Engineer: The target is a putative ATP-dependent zinc protease domain-containing protein from a Candidatus Bathyarchaeota archaeon, possibly just one domain of it.

Target sequence: MRRKKVGLVERVRVSGPKGAFWINAKIDTGSERTSLDSRLTRKIGLGPVLGYVKIRSSHRDTSMKRPVMKIKLDIAGEKFTLNAGINDRSRLRYRAIIGKDVLTAGHFLIDPAKPKPKPIHKKPKP

Starting nanobody, numbered sequentially along the chain: QVQLQESGGGLVQAGGSLRLSCAASGNISSVSSRGWYRQAPGKEREFVAAIFGSGVTLYADSVKGRFTISRDNAKNTVYLQMNSLKPEDTAVYYCASLTSDYWGQGTQVTVSS

Computed backbone of the complex, before any changes:
């Protein structure tokens, strides 16, 4: 069976009770857990908070305390339900990080030469 | 370094209110996202509420509608307003950074029936 490929950035669909969004997400083999920007939680109506996880930085003697929430995720034609970490990504390029949890569950191969998806346009200004 | 200092805990009757404060000092850039966690005797520490640097707030289902997290940037202080308190809210409440391995010392909240 041929394994599906993902690039360094993939267009993914993140879904919750109030709706869904297509976003560009960074594919990150350095992250154990998929994470979402806090602002998306309200837009798609995520809840409840299921708990929190401690995530140790491999390059620092620090740990992060991330609330976790269940999400539905579509990536490369595959569907997942997972517990995503929630953090503030408001100053970061990508609103979501796809970590090893999804990459392993989907048996994806990573192809760095795969073209990045087009940027998602902001709404026109008034 | 960063210091997180909790205050406002105490003894209150069921149905009452308390406001907890979490003042930050030192390198405050590392604590822009803060949360409250609590631990009752014999139980694991659990998430209560968070306020992210973005301003987004999250709550555990057990406190949603009764507790409100907020912040005062001028004072580098995060607040937890606790209304309609129940005996099951009895715990040590810890302020914590969401982005670093720092916790306050905790403040006791005891809700009597």
């Amino acid at each position: 069976m041929r394994r599906k490929k993902v690039g360094l950035v993939e267009r993914v669909r993140v879904s919750g009770p109030k709706g869904a969004f297509w976003i560009n997400a960074k594919i990150d083999t350095g992250s154990e857990r998929t994470s979402l920007d806090s602002r998306l939680t309200r837009k798609i109506g995520l809840g409840p908070v299921l708990g929190y996880v401690k995530i140790r930085s491999s390059h620092r003697d620090t740990s992060m305390k991330r609330p976790v929430m269940k999400i539905k995720l579509d990536i490369a034609g595959e569907k997942f339900t997972l517990n995503a970490g929630i953090n503030d990504r408001s100053r970061l390029r990508y609103r979501a990080i796809i970590g090893k949890d999804v990459l392993t569950a989907g048996h994806f191969l990573i192809d760095p030469a795969k073209p990045k998806p087009k940027p998602i346009h902001k709404k026109p200004k008034p | 370094q960063v210091q997180l200092q909790e205050s406002g805990g105490g003894l209150v009757q069921a149905g009452g209110s308390l406001r907890l404060s979490c003042a930050a000092s030192g390198n405050i850039s590392s604590v822009s996202s803060r949360g409250w966690y609590r631990q009752a005797p014999g139980k694991e520490r659990e998430f209560v509420a968070a306020i992210f640097g973005s301003g987004v707030t999250l709550y555990a289902d057990s406190v949603k509608g009764r507790f409100t997290i907020s912040r005062d940037n001028a004072k580098n202080t995060v607040y937890l307003q606790m209304n309609s308190l129940k005996p099951e809210d009895t715990a040590v409440y810890y302020c914590a950074s969401l982005t670093s391995d720092y916790w306050g010392q905790g403040t006791q909240v005891t809700v009597s029936s």

Analyst: All structures and binding effects here are computed, not measured.

Engineer: What does Tyr102Thr do in the nanobody's CDR3?

Analyst: It is predicted to be tolerated, with no real change in affinity. Tyrosine only grazes the target's Lys65, and threonine does the same, so the ring seems to contribute little. The starting sequence remains the working design.

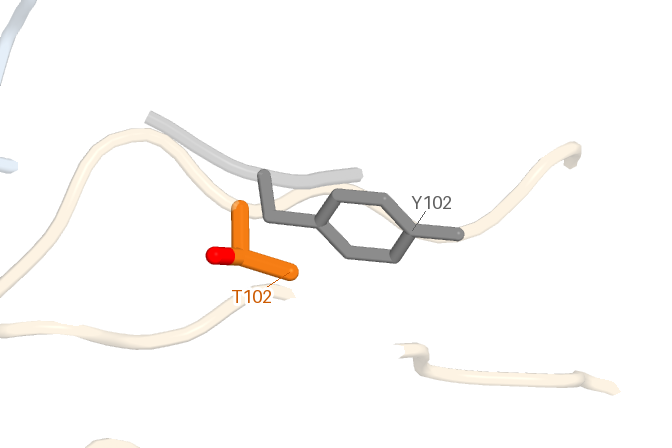
Tyr102Thr, with the old side chain gray and the new one orange; target residues, blue in these close-ups, are too distant to appear here. The close-ups each come from a single predicted structure, whose polar contacts are dashed; the text follows the consensus of the predictions, so the two can differ.

Engineer: And Thr99Leu, in the same loop?

Analyst: Predicted affinity is lower. Threonine brushes the target's Ser63 and Met64, whereas leucine rests against Asn87. The binder's Tyr37 and Asp101 also gain contacts with the target's Lys65, so the contacts alone don't explain the decline. A hydrophobic side chain may be a poor match for these partly polar surroundings. Thr99 stays.

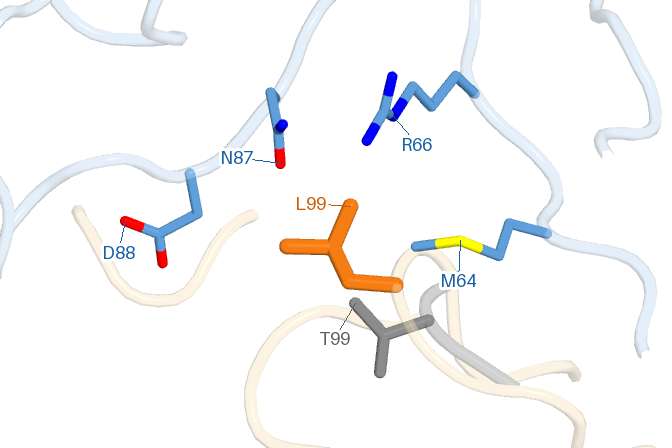
Thr99Leu with the target's Met64, Arg66, Asn87 and Asp88.

Engineer: How does Leu98Trp fare next door?

Analyst: It is predicted to be damaging. Leucine makes a backbone-to-backbone hydrogen bond with the target's Lys65. Tryptophan bonds to that backbone too and lies along Lys65, Arg66 and Pro67, while the binder's Tyr37 gains contacts with Lys65. But the binder loses hydrogen bonds from Ser97 to Lys65 and from Asp101 to Ser63, suggesting that the large ring displaces the loop.

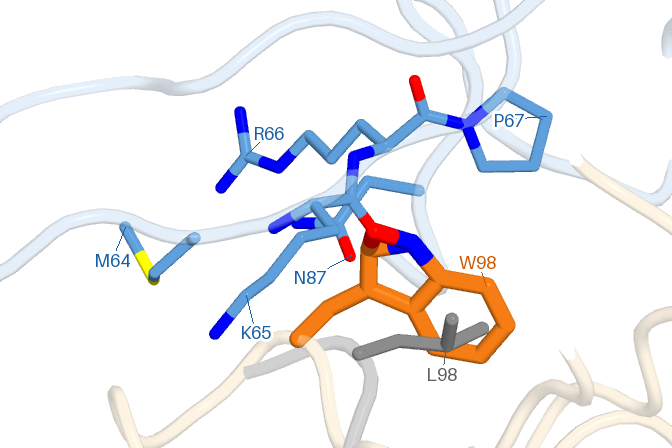
Leu98Trp with the target's Met64, Lys65, Arg66, Pro67 and Asn87.

Engineer: What about Phe52Leu, in CDR2?

Analyst: Predicted affinity falls sharply. The phenylalanine ring nestles against the target's Ser38, Pro67, Ile86, Asn87 and Asp88. With leucine, the nanobody cannot be placed reliably. Leucine is still hydrophobic, but probably cannot cover the same surface as a flat ring.

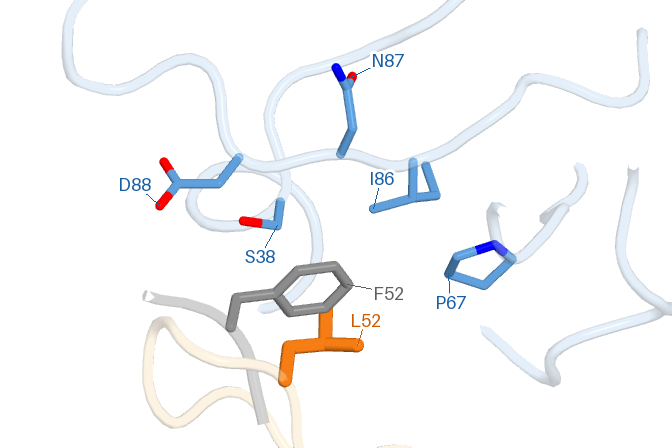
Phe52Leu with the target's Ser38, Pro67, Ile86, Asn87 and Asp88.

Engineer: And a larger ring, Phe52Trp?

Analyst: Predicted affinity is far lower here too. Phenylalanine's packing gives way to an uncertain binding arrangement. Aromatic character is apparently not enough, and the double ring may be too bulky for the space.

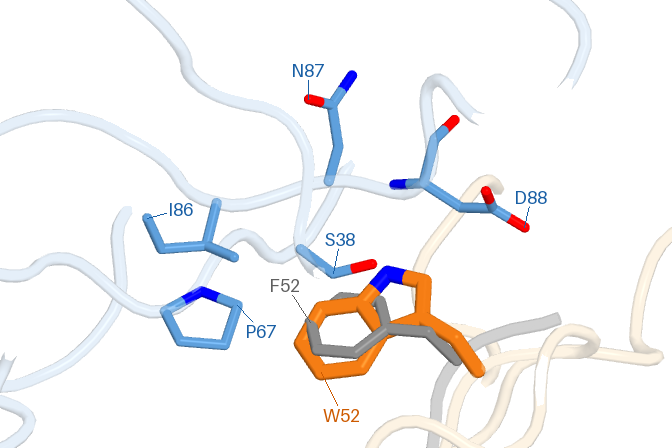
Phe52Trp laid onto the working design's pose, with the target's Ser38, Pro67, Ile86, Asn87 and Asp88.

Engineer: What happens with Leu58Glu, further along CDR2?

Analyst: That replacement is predicted to be severely damaging. Leucine sits against a hydrophobic patch formed by the target's Val49, Pro67, Met69 and Ile86. The glutamate variant has no dependable modelled position, plausibly because burying a charge there strips away its water without supplying a partner.

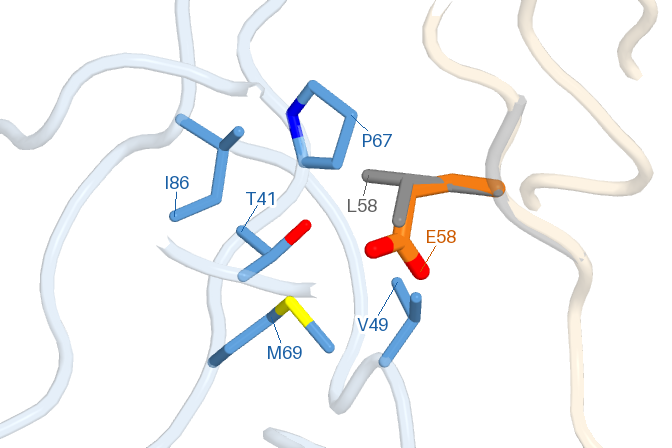
Leu58Glu laid onto the working design's pose, with the target's Thr41, Val49, Pro67, Met69 and Ile86.

Engineer: Does Leu58Ser behave differently?

Analyst: No, predicted affinity falls steeply, and the complex is again unresolved. Serine is small and uncharged, so charge cannot be the whole story. Both variants give up leucine's nonpolar bulk, which the patch seems to need.

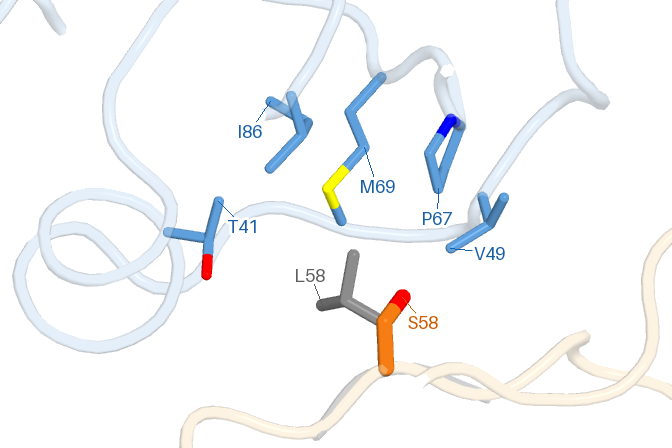
Leu58Ser laid onto the working design's pose, with the target's Thr41, Val49, Pro67, Met69 and Ile86.

Engineer: Back in CDR3, what does Leu98Tyr give?

Analyst: Lower predicted affinity. Leucine's backbone bond to the target's Lys65 cannot be confirmed for tyrosine, because the variant's placement is uncertain. Taken with tryptophan, this suggests that large aromatic rings fit badly here.

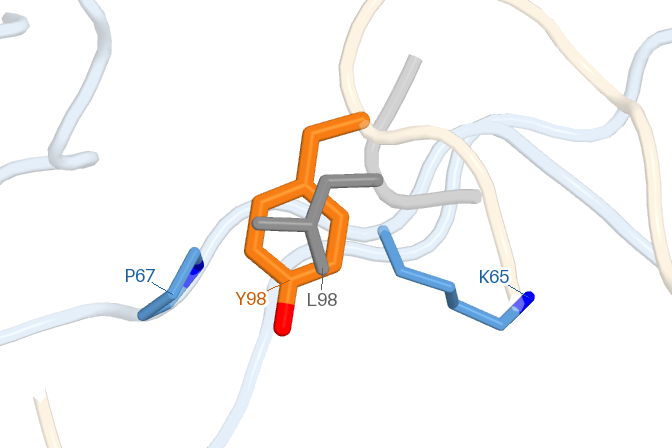
Leu98Tyr with the target's Lys65 and Pro67.

Engineer: And Leu98Arg?

Analyst: It is predicted to be very damaging, and no convincing binding arrangement emerges. Leucine holds a neutral side chain beside the target's Lys65 and Arg66. Arginine would bring another positive charge to that stretch, so repulsion is a reasonable guess.

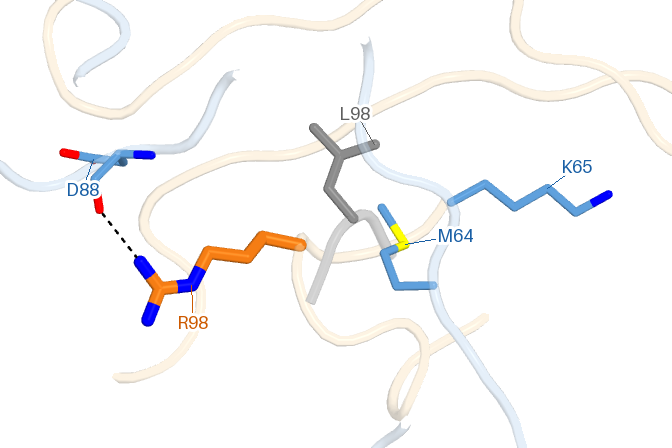
Leu98Arg with the target's Met64, Lys65 and Asp88.

Engineer: How does Leu98Lys compare with the working design?

Analyst: Predicted affinity falls, though less than with arginine. Lysine leans on the target's Met64 and lacks leucine's backbone bond to Lys65. The binder's Ser97 also loses its bond to Lys65, although Tyr37 gains packing there. A long, positive side chain appears to unsettle the loop. None of the replacements so far is kept.

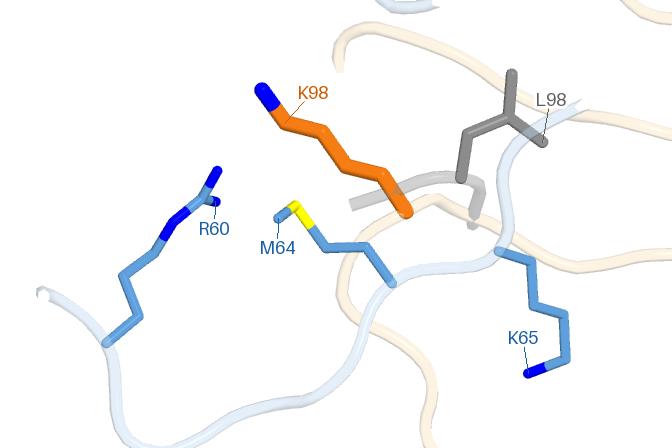
Leu98Lys with the target's Arg60, Met64 and Lys65.

Engineer: What does Thr99Asn do?

Analyst: Predicted affinity rises, and this becomes the working design. Threonine lightly touches the target's Ser63 and Met64, and asparagine only skims Met64, so no new contact accounts for the gain. Given the leucine result, a polar amide may simply suit this part of the loop.

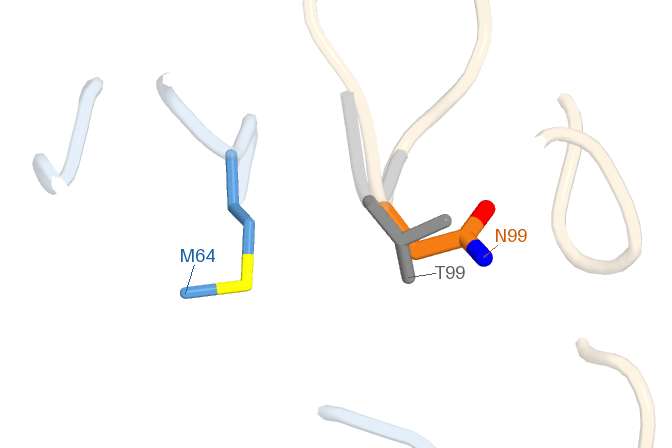
Thr99Asn with the target's Met64.

Engineer: With Asn99 in place, what about Ser97Leu?

Analyst: It is predicted to be advantageous and is carried forward. Both serine and leucine hydrogen-bond to the target's Lys65 through their backbone. The binder's Tyr37 gains a bond to the Lys65 backbone, while its Leu98 loses a contact with the target's Pro67. That Tyr37 bond also appears in variants that fare worse, so it is not a sufficient explanation. Leucine may act indirectly, by shaping CDR3.

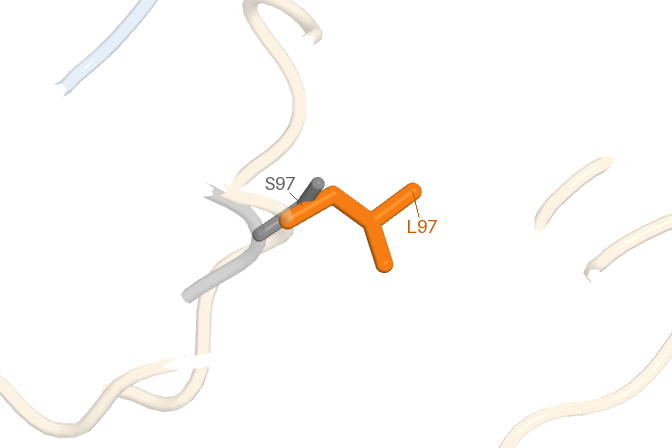
Ser97Leu, with no target residue near enough to be drawn.

Engineer: What is the effect of Phe52Asp in CDR2?

Analyst: Predicted affinity is much lower, and the complex has no trustworthy arrangement. Aspartate removes the ring that covers the target's Pro67 and Ile86, and would put a negative charge near its Asp88. Since leucine and tryptophan also fare badly, the common cause is probably the loss of phenylalanine's particular shape.

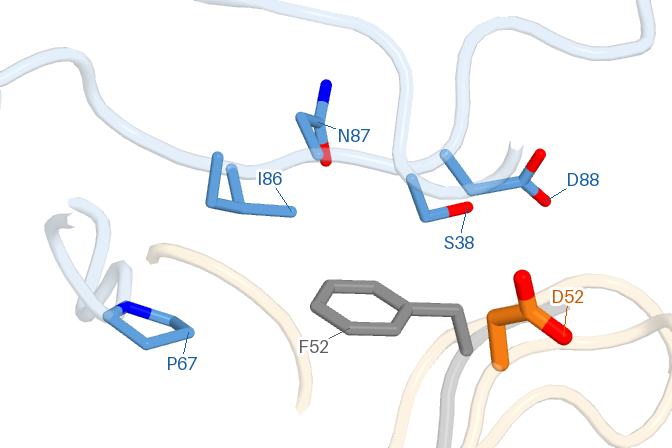
Phe52Asp laid onto the working design's pose, with the target's Ser38, Pro67, Ile86, Asn87 and Asp88.

Engineer: And Leu98Ile in CDR3?

Analyst: It is predicted to be tolerated, leaving affinity about level. Isoleucine keeps leucine's backbone pairing with the target's Lys65 and adds contact with Arg66. A medium-sized aliphatic side chain seems to fit where aromatic and positive ones do not. With no clear gain, Leu98 stays.

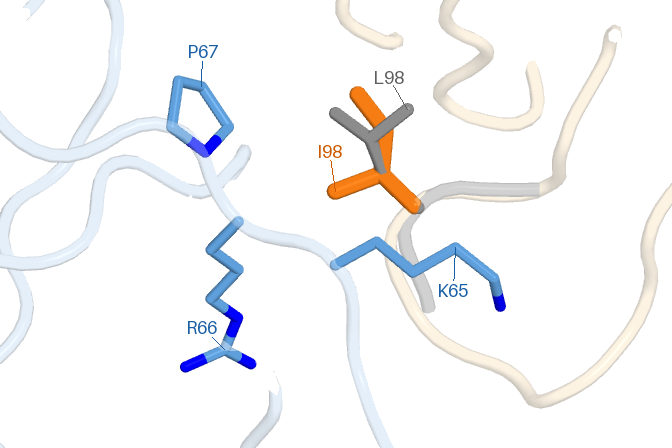
Leu98Ile with the target's Lys65, Arg66 and Pro67.

Engineer: What about Ala96Asp, at the base of that loop?

Analyst: Predicted affinity falls heavily, so Ala96 is retained. Alanine's methyl group sits against the target's Lys65. Aspartate might seem a natural partner for lysine, but the variant yields no reliable complex. A salt bridge needs suitable geometry, and this spot may be too tight or sheltered for a carboxylate.

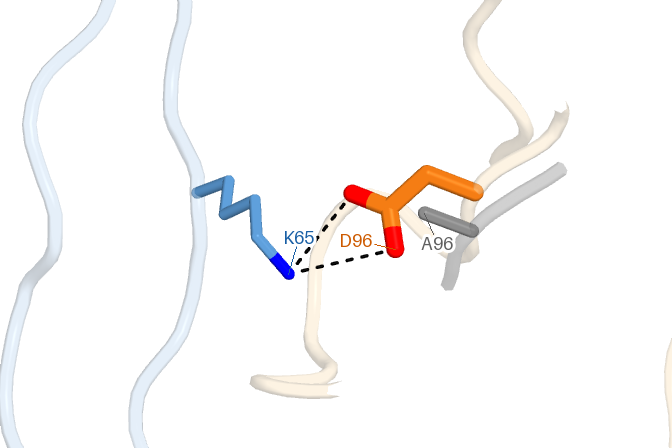
Ala96Asp with the target's Lys65.

Engineer: How does Ser32Pro fare in CDR1?

Analyst: Predicted affinity is higher, and the replacement joins the working design. Neither serine nor proline makes lasting contact with the target, yet the interface shifts. The binder's Glu44 gains a salt bridge with the target's Lys54, Leu98 regains contact with Pro67, and Asn99 pairs its backbone with that of Met64. Meanwhile, the binder's Leu97 and Leu98 lose their backbone bonds to Lys65. Proline restricts backbone motion, so it may reshape CDR1 and reposition the neighboring CDR3.

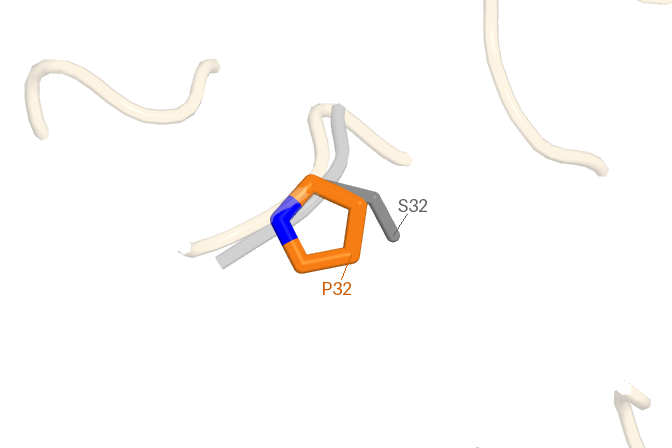
Ser32Pro, with no target residue close enough to appear.

Engineer: Which design is best overall?

Analyst: The one carrying Ser32Pro/Ser97Leu/Thr99Asn. Its predicted affinity is far higher than that of the starting nanobody, and its interface is modelled with confidence.

Final sequence: QVQLQESGGGLVQAGGSLRLSCAASGNISSVPSRGWYRQAPGKEREFVAAIFGSGVTLYADSVKGRFTISRDNAKNTVYLQMNSLKPEDTAVYYCALLNSDYWGQGTQVTVSS

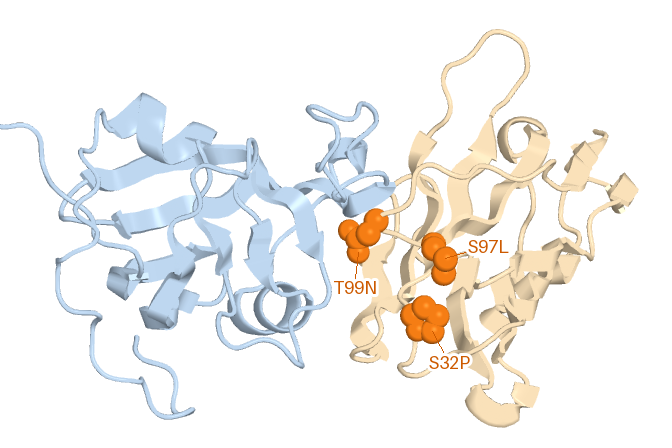
The final complex, with the target pale blue, the binder pale orange and the side chains that differ from the start as orange spheres.

Engineer: So what does this target want from a binder?

Analyst: The predictions favor two hydrophobic anchors in CDR2: Phe52 against the target's Pro67, Ile86 and their neighbors, and Leu58 on the patch formed by Val49, Pro67, Met69 and Ile86. Nearby, the binder's Gly53, Ser54 and Thr57 add modelled hydrogen bonds, though no variant tests them.

CDR3 runs along the target's Met64 to Pro67, with framework residues Tyr37 and Trp103 helping to enclose Lys65. Here the predictions favor a small Ala96, leucine at 97, leucine or isoleucine at 98, and a polar Asn99, which in the final model hydrogen-bonds to the target's Arg66 and Asn87. Binder position 102 accepts tyrosine or threonine, and Pro32 appears to help from outside the interface.

They argue against changing the size or shape of Phe52, polar or charged residues at 58, aspartate at 96, large rings or positive charges at 98, and leucine at 99.